The target is a muconolactone isomerase domain-containing protein from Bacillales.

Target sequence: MRFLVHVKIDPAASKEEIAELLPAEQTRFAELVEQGLINTFYLSHTRDEHWSLCIADSVDELKTALKSLPLYKFMKIEHTQLIDDTNQA

Starting nanobody binder, numbered sequentially along the chain: EVQLVESGGGVVQPGRSLRLSCAASGFIFIAFKMHWVRQAPGKGLEWIGWINMWLQTKYNPSLKSLVTISRDDSTNTLYLQMNSLRAEDTAIYYCARPRGSSDDLSDFYWGKGTLVTVSS

Predicted starting complex, target first:
């Protein structure tokens, strides 16, 4: 299943707490990319908002992966399931 | 296949500045922490620093005042700015990317390196 995921960091979140978590966020994000769950990734110029094409077996698998990100508690997440596209298989 | 290609090396005079580039392909560049490492003739590897997707940096304390790492995620390029170059900065300079969560340099993807010679 393919999902378009939009993540926005809550602007009210503590800058200090976010900065402390960023190294772990980088590590976990890179793991999800290497697993193939995150297929493409776009980051806003301000780096507080991003979009990705995610590939997961279910919505529950997608939600579990997103919850594993250290910054999850500061994220506003929207996802949309996409139709399968033969040029991406 | 991960590919890293360094460029910008050459012969420079002491006291000058030099910027090295690393062109990345075969992976989502923005998603990975990137490293610079160097090896002087007859010496072991010396880690220079890293930059992550959040633009946080960490440097080898002995080099911190002399180097700056940056990245251009729109062109998949990593940079190393070196200032006030000294003869002891003569080395092959490598860019490297971690493999998964490993912090073992032997597990990294490495570029071919670019030679910097600081000579009067």
């Amino acid at each position: 299943m393919r999902f378009l995921v939009h993540v926005k960091i809550d602007p009210a979140a503590s800058k200090e707490e976010i900065a402390e978590l960023l190294p772990a966020e980088q590590t976990r994000f890179a793991e999800l990319v290497e697993q193939g769950l995150i297929n493409t990734f776009y980051l806003s110029h301000t780096r507080d908002e991003h979009w990705s094409l995610c590939i997961a077996d279910s919505v529950d698998e997608l939600k579990t992966a997103l919850k594993s990100l250290p910054l999850y508690k500061f994220m506003k997440i929207e996802h949309t399931q996409l139709i399968d596209d033969t040029n991406q298989a | 296949e991960v590919q890293l290609v360094e460029s910008g090396g050459g012969v420079v005079q002491p006291g000058r500045s030099l910027r090295l580039s690393c062109a990345a392909s075969g992976f989502i560049f923005i998603a990975f922490k990137m490293h610079w490492v160097r090896q002087a003739p007859g010496k072991g590897l010396e880690w220079i620093g890293w930059i992550n997707m959040w633009l946080q940096t960490k440097y080898n304390p002995s080099l911190k005042s002399l180097v700056t790492i940056s990245r251009d995620d729109s062109t998949n390029t990593l940079y190393l700015q070196m200032n006030s170059l000294r003869a002891e900065d003569t080395a092959i300079y490598y860019c490297a990317r971690p493999r998964g969560s490993s912090d073992d340099l032997s597990d990294f993807y490495w570029g071919k390196g670019t030679l910097v010679t600081v000579s009067s």

All structures and changes in binding described here are predictions, not measurements.

## Candidate 1

In silico, Ala31Arg/Ser101Ala/Asp107Asn should lower affinity relative to the starting design, the first incumbent. Binder Ala31, in CDR1, rests on target Phe29 and hydrogen-bonds through its backbone to target Gln26. In CDR3, Ser101 hydrogen-bonds to target Glu31, while Asp107 has no stable partner. The variant cannot be placed reliably, so no single edit takes the blame.

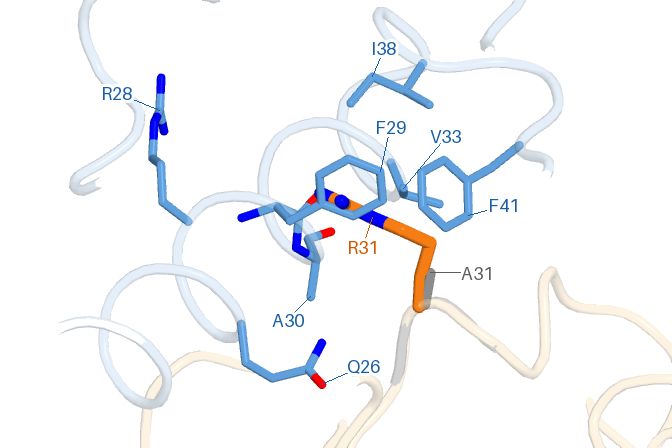
Ala31Arg laid onto the earlier pose, with the old side chain gray, the new one orange and target residues, including Gln26 and Phe29, blue. Dashes in these pictures mark polar contacts in a single prediction; the discussion ignores those that don't recur across predictions.

## Candidate 2

The computed verdict on Ala31Asn/Met53Asn is detrimental. Binder Met53, in CDR2, lies against target Gln26, Phe29 and Phe41. No dependable pose emerges, but a short, polar asparagine is probably a poor partner for those aromatic rings.

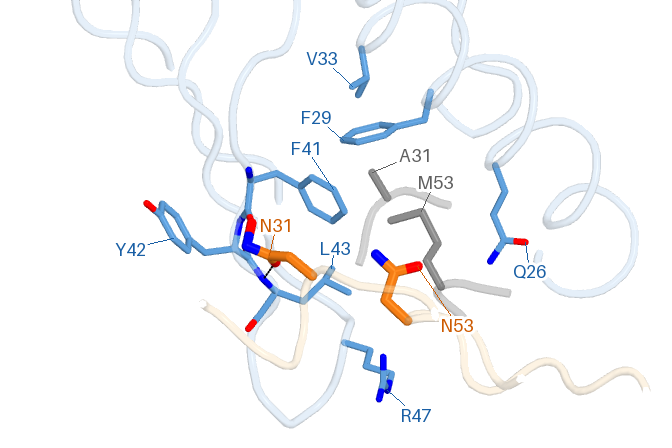
Ala31Asn/Met53Asn near target Gln26, Phe29 and Phe41.

## Candidate 3

Should the binder carry Ile30Val/Gln56Gly/Asp103Gly, its affinity is expected to fall. Binder Ile30 touches target Phe41 and Leu43, binder Gln56 hydrogen-bonds to the backbone of target Ala19, and binder Asp103 makes no lasting contact. Two glycines may loosen the loops, though the new contacts are unknown.

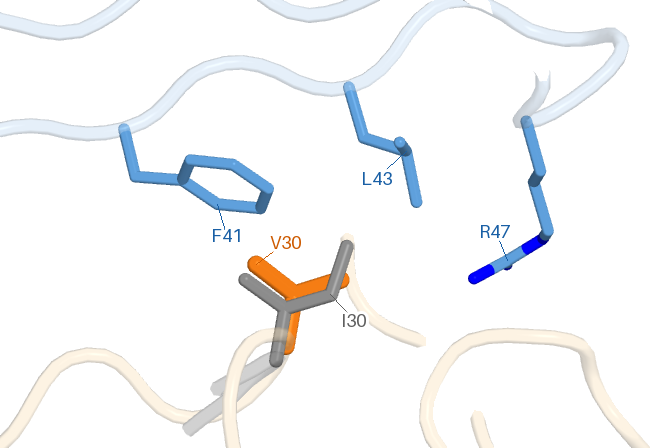
Ile30Val beside target Phe41, Leu43 and Arg47.

## Candidate 4

Against the target, Lys33Ile/Trp54Arg is predicted to perform worse than the incumbent. Binder Lys33 leans on target Gln26, and binder Trp54 covers target Leu22 and Glu25. Losing the broad indole ring may be costly, but the model is too uncertain to confirm this.

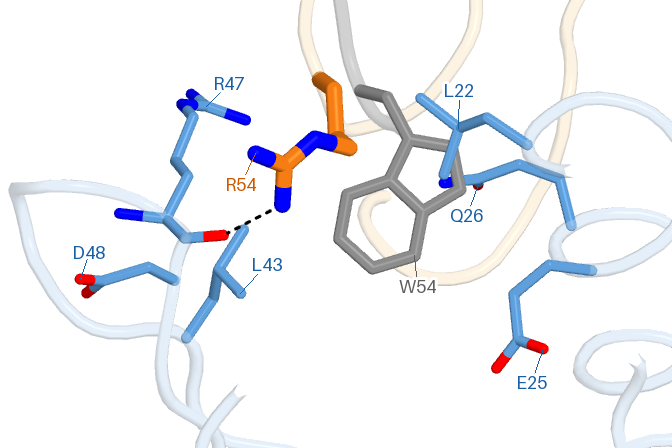
Trp54Arg near target Leu22, Glu25 and Arg47.

## Candidate 5

Calculations indicate that Ala31Tyr/Met53Asp disfavors complex formation. Both original binder residues touch target Phe29, and the variant finds no convincing placement. Aspartate would bring a charge against nonpolar surface, plausibly shedding water without gaining a partner.

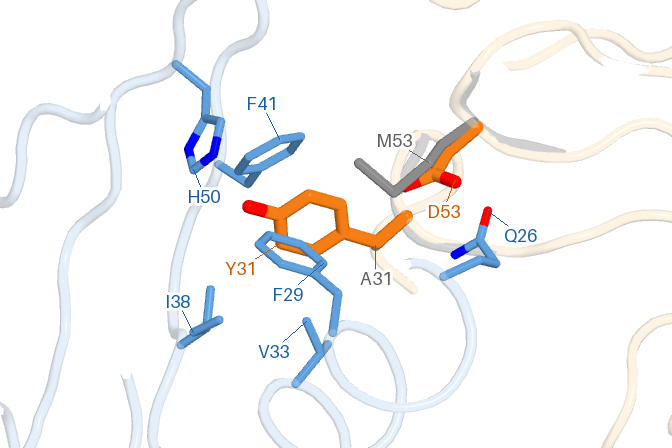
Ala31Tyr/Met53Asp laid onto the earlier pose, near target Phe29 and Phe41.

## Candidate 6

Compared with the incumbent, Asn52Asp/Met53Gln produces looser predicted binding. Both original CDR2 residues sit against target Gln26. Glutamine roughly matches methionine in length, suggesting that polarity matters, although the added charge at binder position 52 and an unresolved pose cloud that inference.

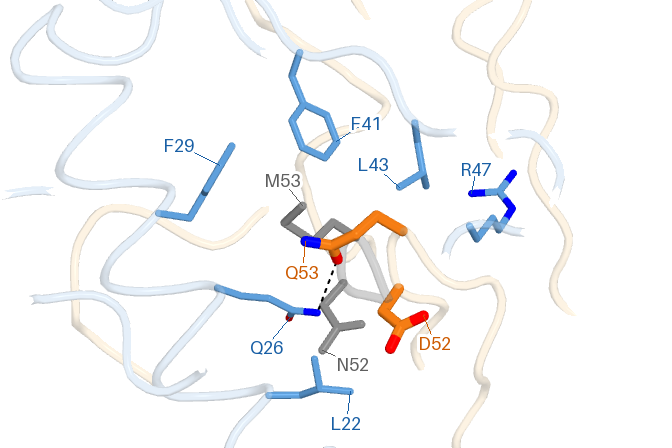
Asn52Asp/Met53Gln beside target Gln26, Phe29 and Phe41.

## Candidate 7

In silico, Ile28Thr/Ile30Arg/Ala31Val should reduce affinity. Binder Ile28 meets target Val33, extending the hydrophobic contact made by its CDR1 neighbors. Exchanging two isoleucines for polar or charged residues probably erodes that patch, but no trustworthy structure shows it.

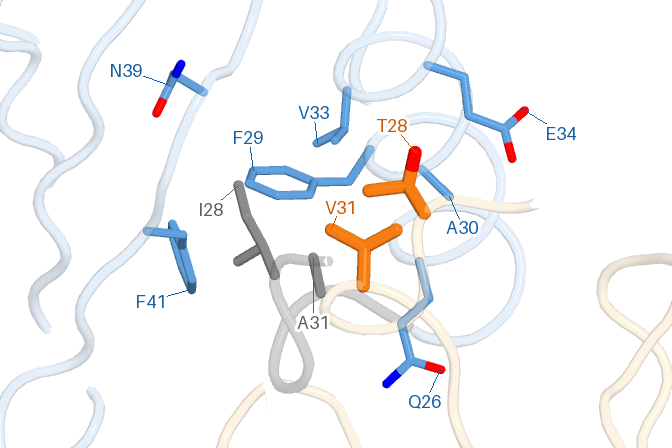
Ile28Thr/Ala31Val near target Phe29, Val33 and Phe41.

## Candidate 8

Trp54Leu/Arg99His is computed to be detrimental. Binder Arg99, in CDR3, only grazes target Glu34, whereas binder Trp54 lies on target Leu22 and Glu25. The new arrangement is uncertain; leucine, though hydrophobic, may offer too little surface to replace tryptophan.

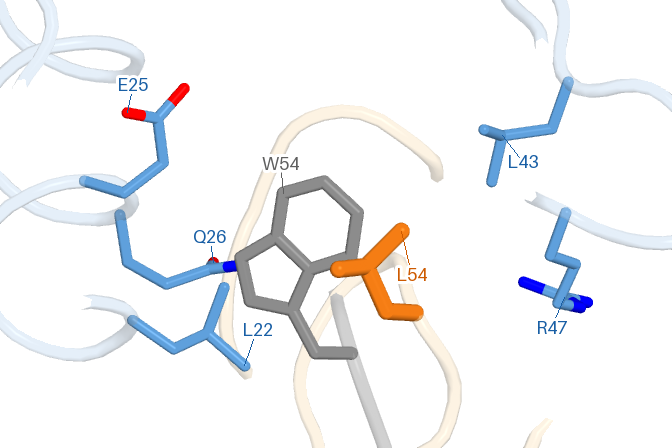
Trp54Leu beside target Leu22 and Glu25.

## Candidate 9

If the binder carries Ile28Asn/Asn52Ile/Gln56Tyr, its modelled affinity falls. The original side chains touch target Val33, Gln26 and Leu22, respectively. All three change in polarity or size, and without a credible pose the contacts cannot explain the loss.

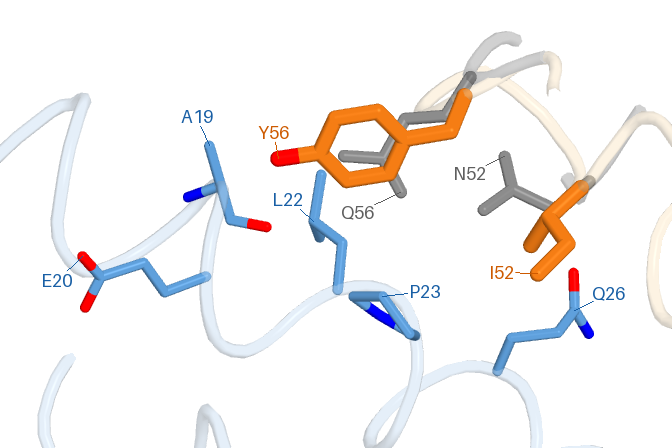
Asn52Ile/Gln56Tyr laid onto the earlier pose, near target Ala19, Leu22 and Gln26.

## Candidate 10

Met53Leu/Ser101Asn is expected to perform worse than the incumbent. Branched leucine may fit target Phe29 and Phe41 less well than flexible methionine, or asparagine may disturb the hydrogen bond to target Glu31. The complex is too poorly defined to decide.

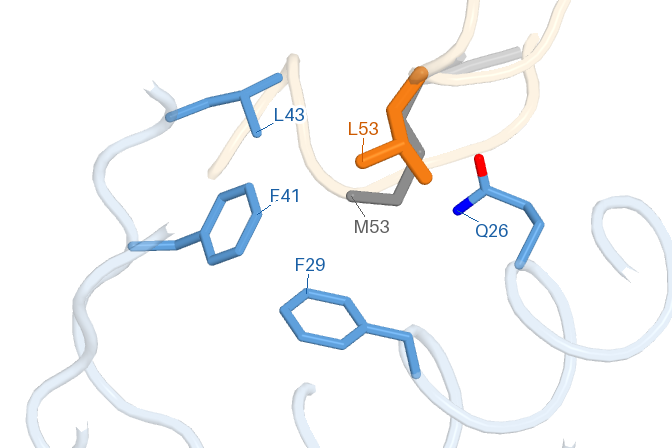
Met53Leu near target Phe29, Phe41 and Leu43.

## Candidate 11

By calculation, Ala31Ser/Leu55Thr/Arg99Glu disfavors the complex. Hydroxyl-bearing residues replace the nonpolar ones touching target Phe29 and Arg47, and the new glutamate might repel target Glu34. With no reliable pose, these explanations stay tentative. The starting design remains the incumbent.

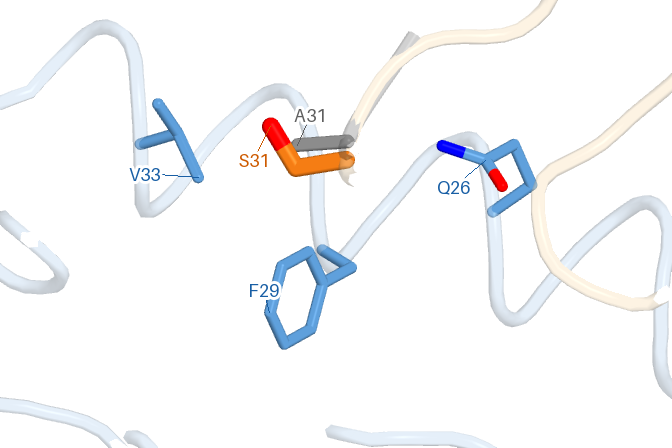
Ala31Ser beside target Gln26, Phe29 and Val33.

## Candidate 12

Compared with the incumbent, Ala31Arg/Lys33Glu/Asp103Arg produces far tighter predicted binding. The binder shifts, and its Arg31 lies along target Phe29 and Phe41 while forming a salt bridge with target Glu25. Arginine suits such a site because it has a hydrocarbon stem and a charged tip. Binder Glu33 makes a backbone hydrogen bond to target Gln26, where lysine simply rested. Binder Arg103, unlike the unengaged aspartate, reaches target Pro23 and hydrogen-bonds to the backbone of target Ala19.

Neighbors move too. Binder Ile28 gains target Phe29, binder Phe32 trades target Ala30 and Val33 for Gln26 and Phe29, and binder Asn52 leaves target Gln26. Ala31Arg also appears in the unsuccessful first candidate, so its value seems to depend on context. All three edits carry forward and share the credit.

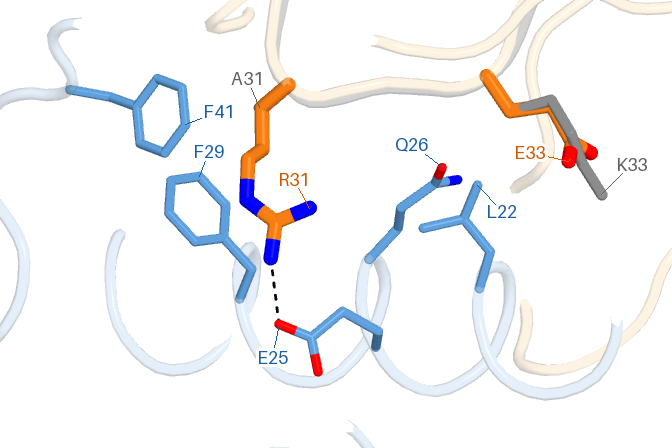
Ala31Arg/Lys33Glu, with the earlier binder laid onto the variant's pose, near target Glu25, Gln26, Phe29 and Phe41.

## Candidate 13

In silico, Glu33Arg/Ser101Arg should lower affinity sharply. In the new incumbent, binder Glu33 bonds to target Gln26 and binder Ser101 sits against target Ala24. Two bulky cations may crowd this helix or repel the binder's nearby arginines, although the variant has no well-defined pose to inspect.

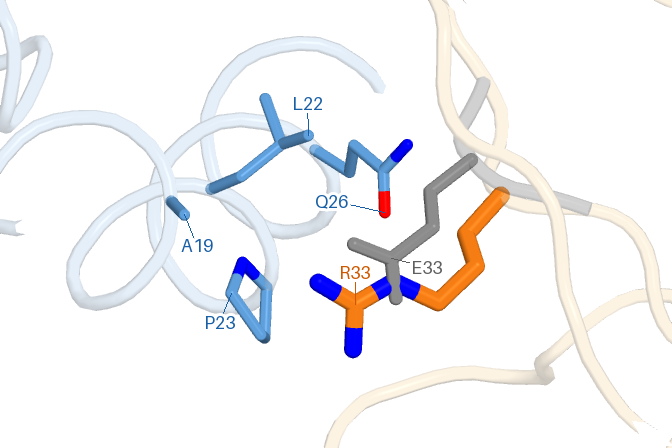
Glu33Arg near target Leu22, Pro23 and Gln26.

## Candidate 14

The predicted verdict on Ile30Val/Arg103Tyr/Leu105Phe is detrimental. Binder Val30 keeps target Phe41 but loses target Leu43. Binder Tyr103 merely brushes target Pro23 and lacks the hydrogen bond to target Ala19, while binder position 105 stays unengaged. Losing the arginine's contacts is a plausible cause, but it is not isolated.

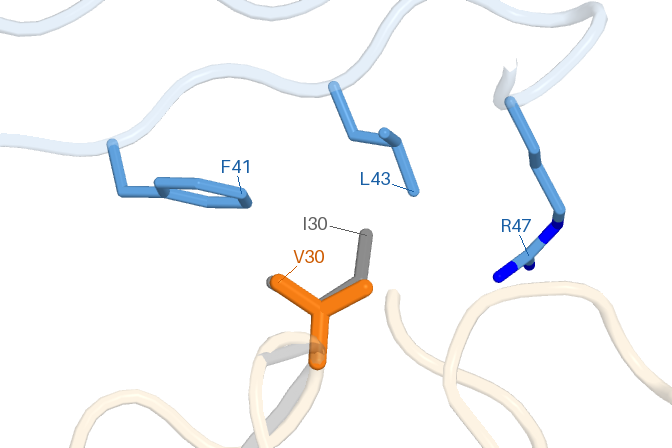
Ile30Val near target Phe41, Leu43 and Arg47.

## Candidate 15

Should the binder carry Ile30Val/Gln56Glu, its affinity is predicted to rise. Binder Gln56 hardly reaches target Lys15 in the incumbent, whereas the similarly sized glutamate forms a salt bridge with it. Binder Val30 again gives up target Leu43, and binder Phe32 regains target Ala30. The charge pair is the likelier benefit, since valine also appears in losing candidates, but neither edit is tested alone. Both join the incumbent.

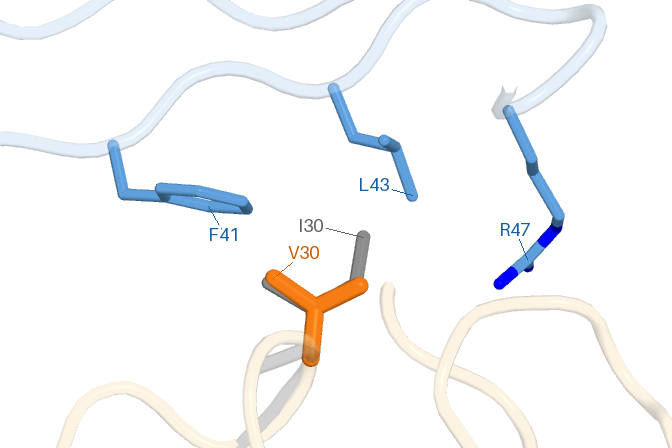
Ile30Val with target Phe41, Leu43 and Arg47.

## Candidate 16

Calculations indicate that Ile28Lys/Arg31Leu/Glu56Asp strongly disfavors complex formation. The variant cannot be positioned with confidence, but the old contacts suggest reasons. Lysine brings charge to target Phe29 and Phe41, leucine cannot form a salt bridge with target Glu25, and the shorter aspartate may miss target Lys15. The incumbent stands.

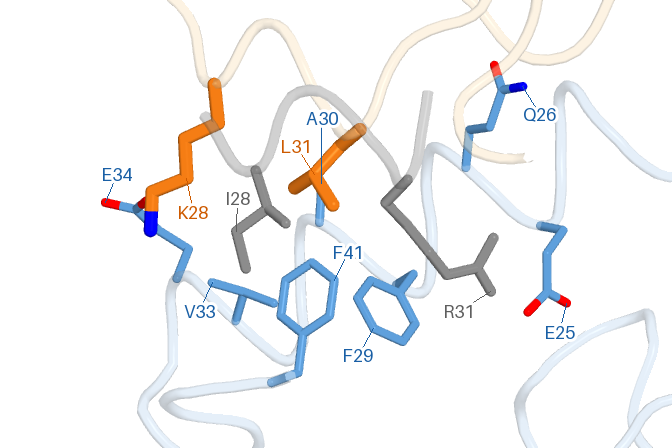
Ile28Lys/Arg31Leu near target Glu25, Phe29 and Phe41.

## The resulting design

The best design is candidate 15, which carries Ile30Val/Ala31Arg/Lys33Glu/Gln56Glu/Asp103Arg. It is predicted to bind far better than the start, through a confidently modelled interface.

Final sequence: EVQLVESGGGVVQPGRSLRLSCAASGFIFVRFEMHWVRQAPGKGLEWIGWINMWLETKYNPSLKSLVTISRDDSTNTLYLQMNSLRAEDTAIYYCARPRGSSRDLSDFYWGKGTLVTVSS

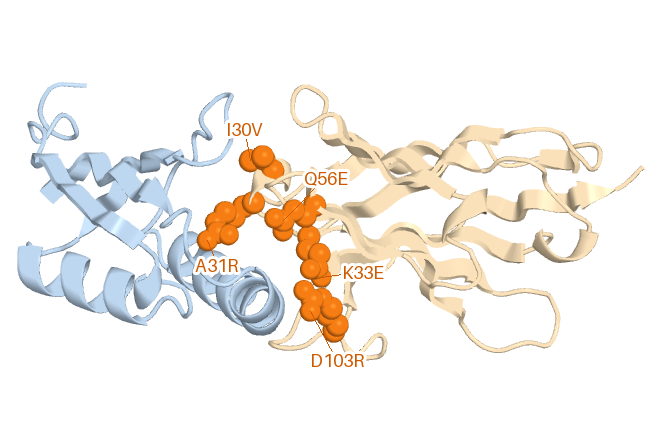
The whole final complex, with the target pale blue, the binder pale orange and side chains that differ from the start as orange spheres.

The predictions favor a hydrophobic center in which binder Ile28, Val30, Phe32 and Met53 together cover target Phe29, Phe41 and Leu43, while the large ring of binder Trp54 meets target Ile18, Leu22 and Arg47. Around it they favor complementary charges: binder Arg31, Glu56 and framework Asp73 pair with target Glu25, Lys15 and Arg47, respectively. In CDR3, the long Arg103 reaches target Ala19 and Pro23, the small Ser101 fits against target Ala24, and the backbone of binder Arg99 and Gly100 bonds to target Thr27.

Because edits always come in groups, the cautions are inferences. The predictions argue against polar residues at binder position 28, replacing binder Met53 or Trp54 even with leucine, placing arginines at both 33 and 101, and trimming the side chains that form salt bridges.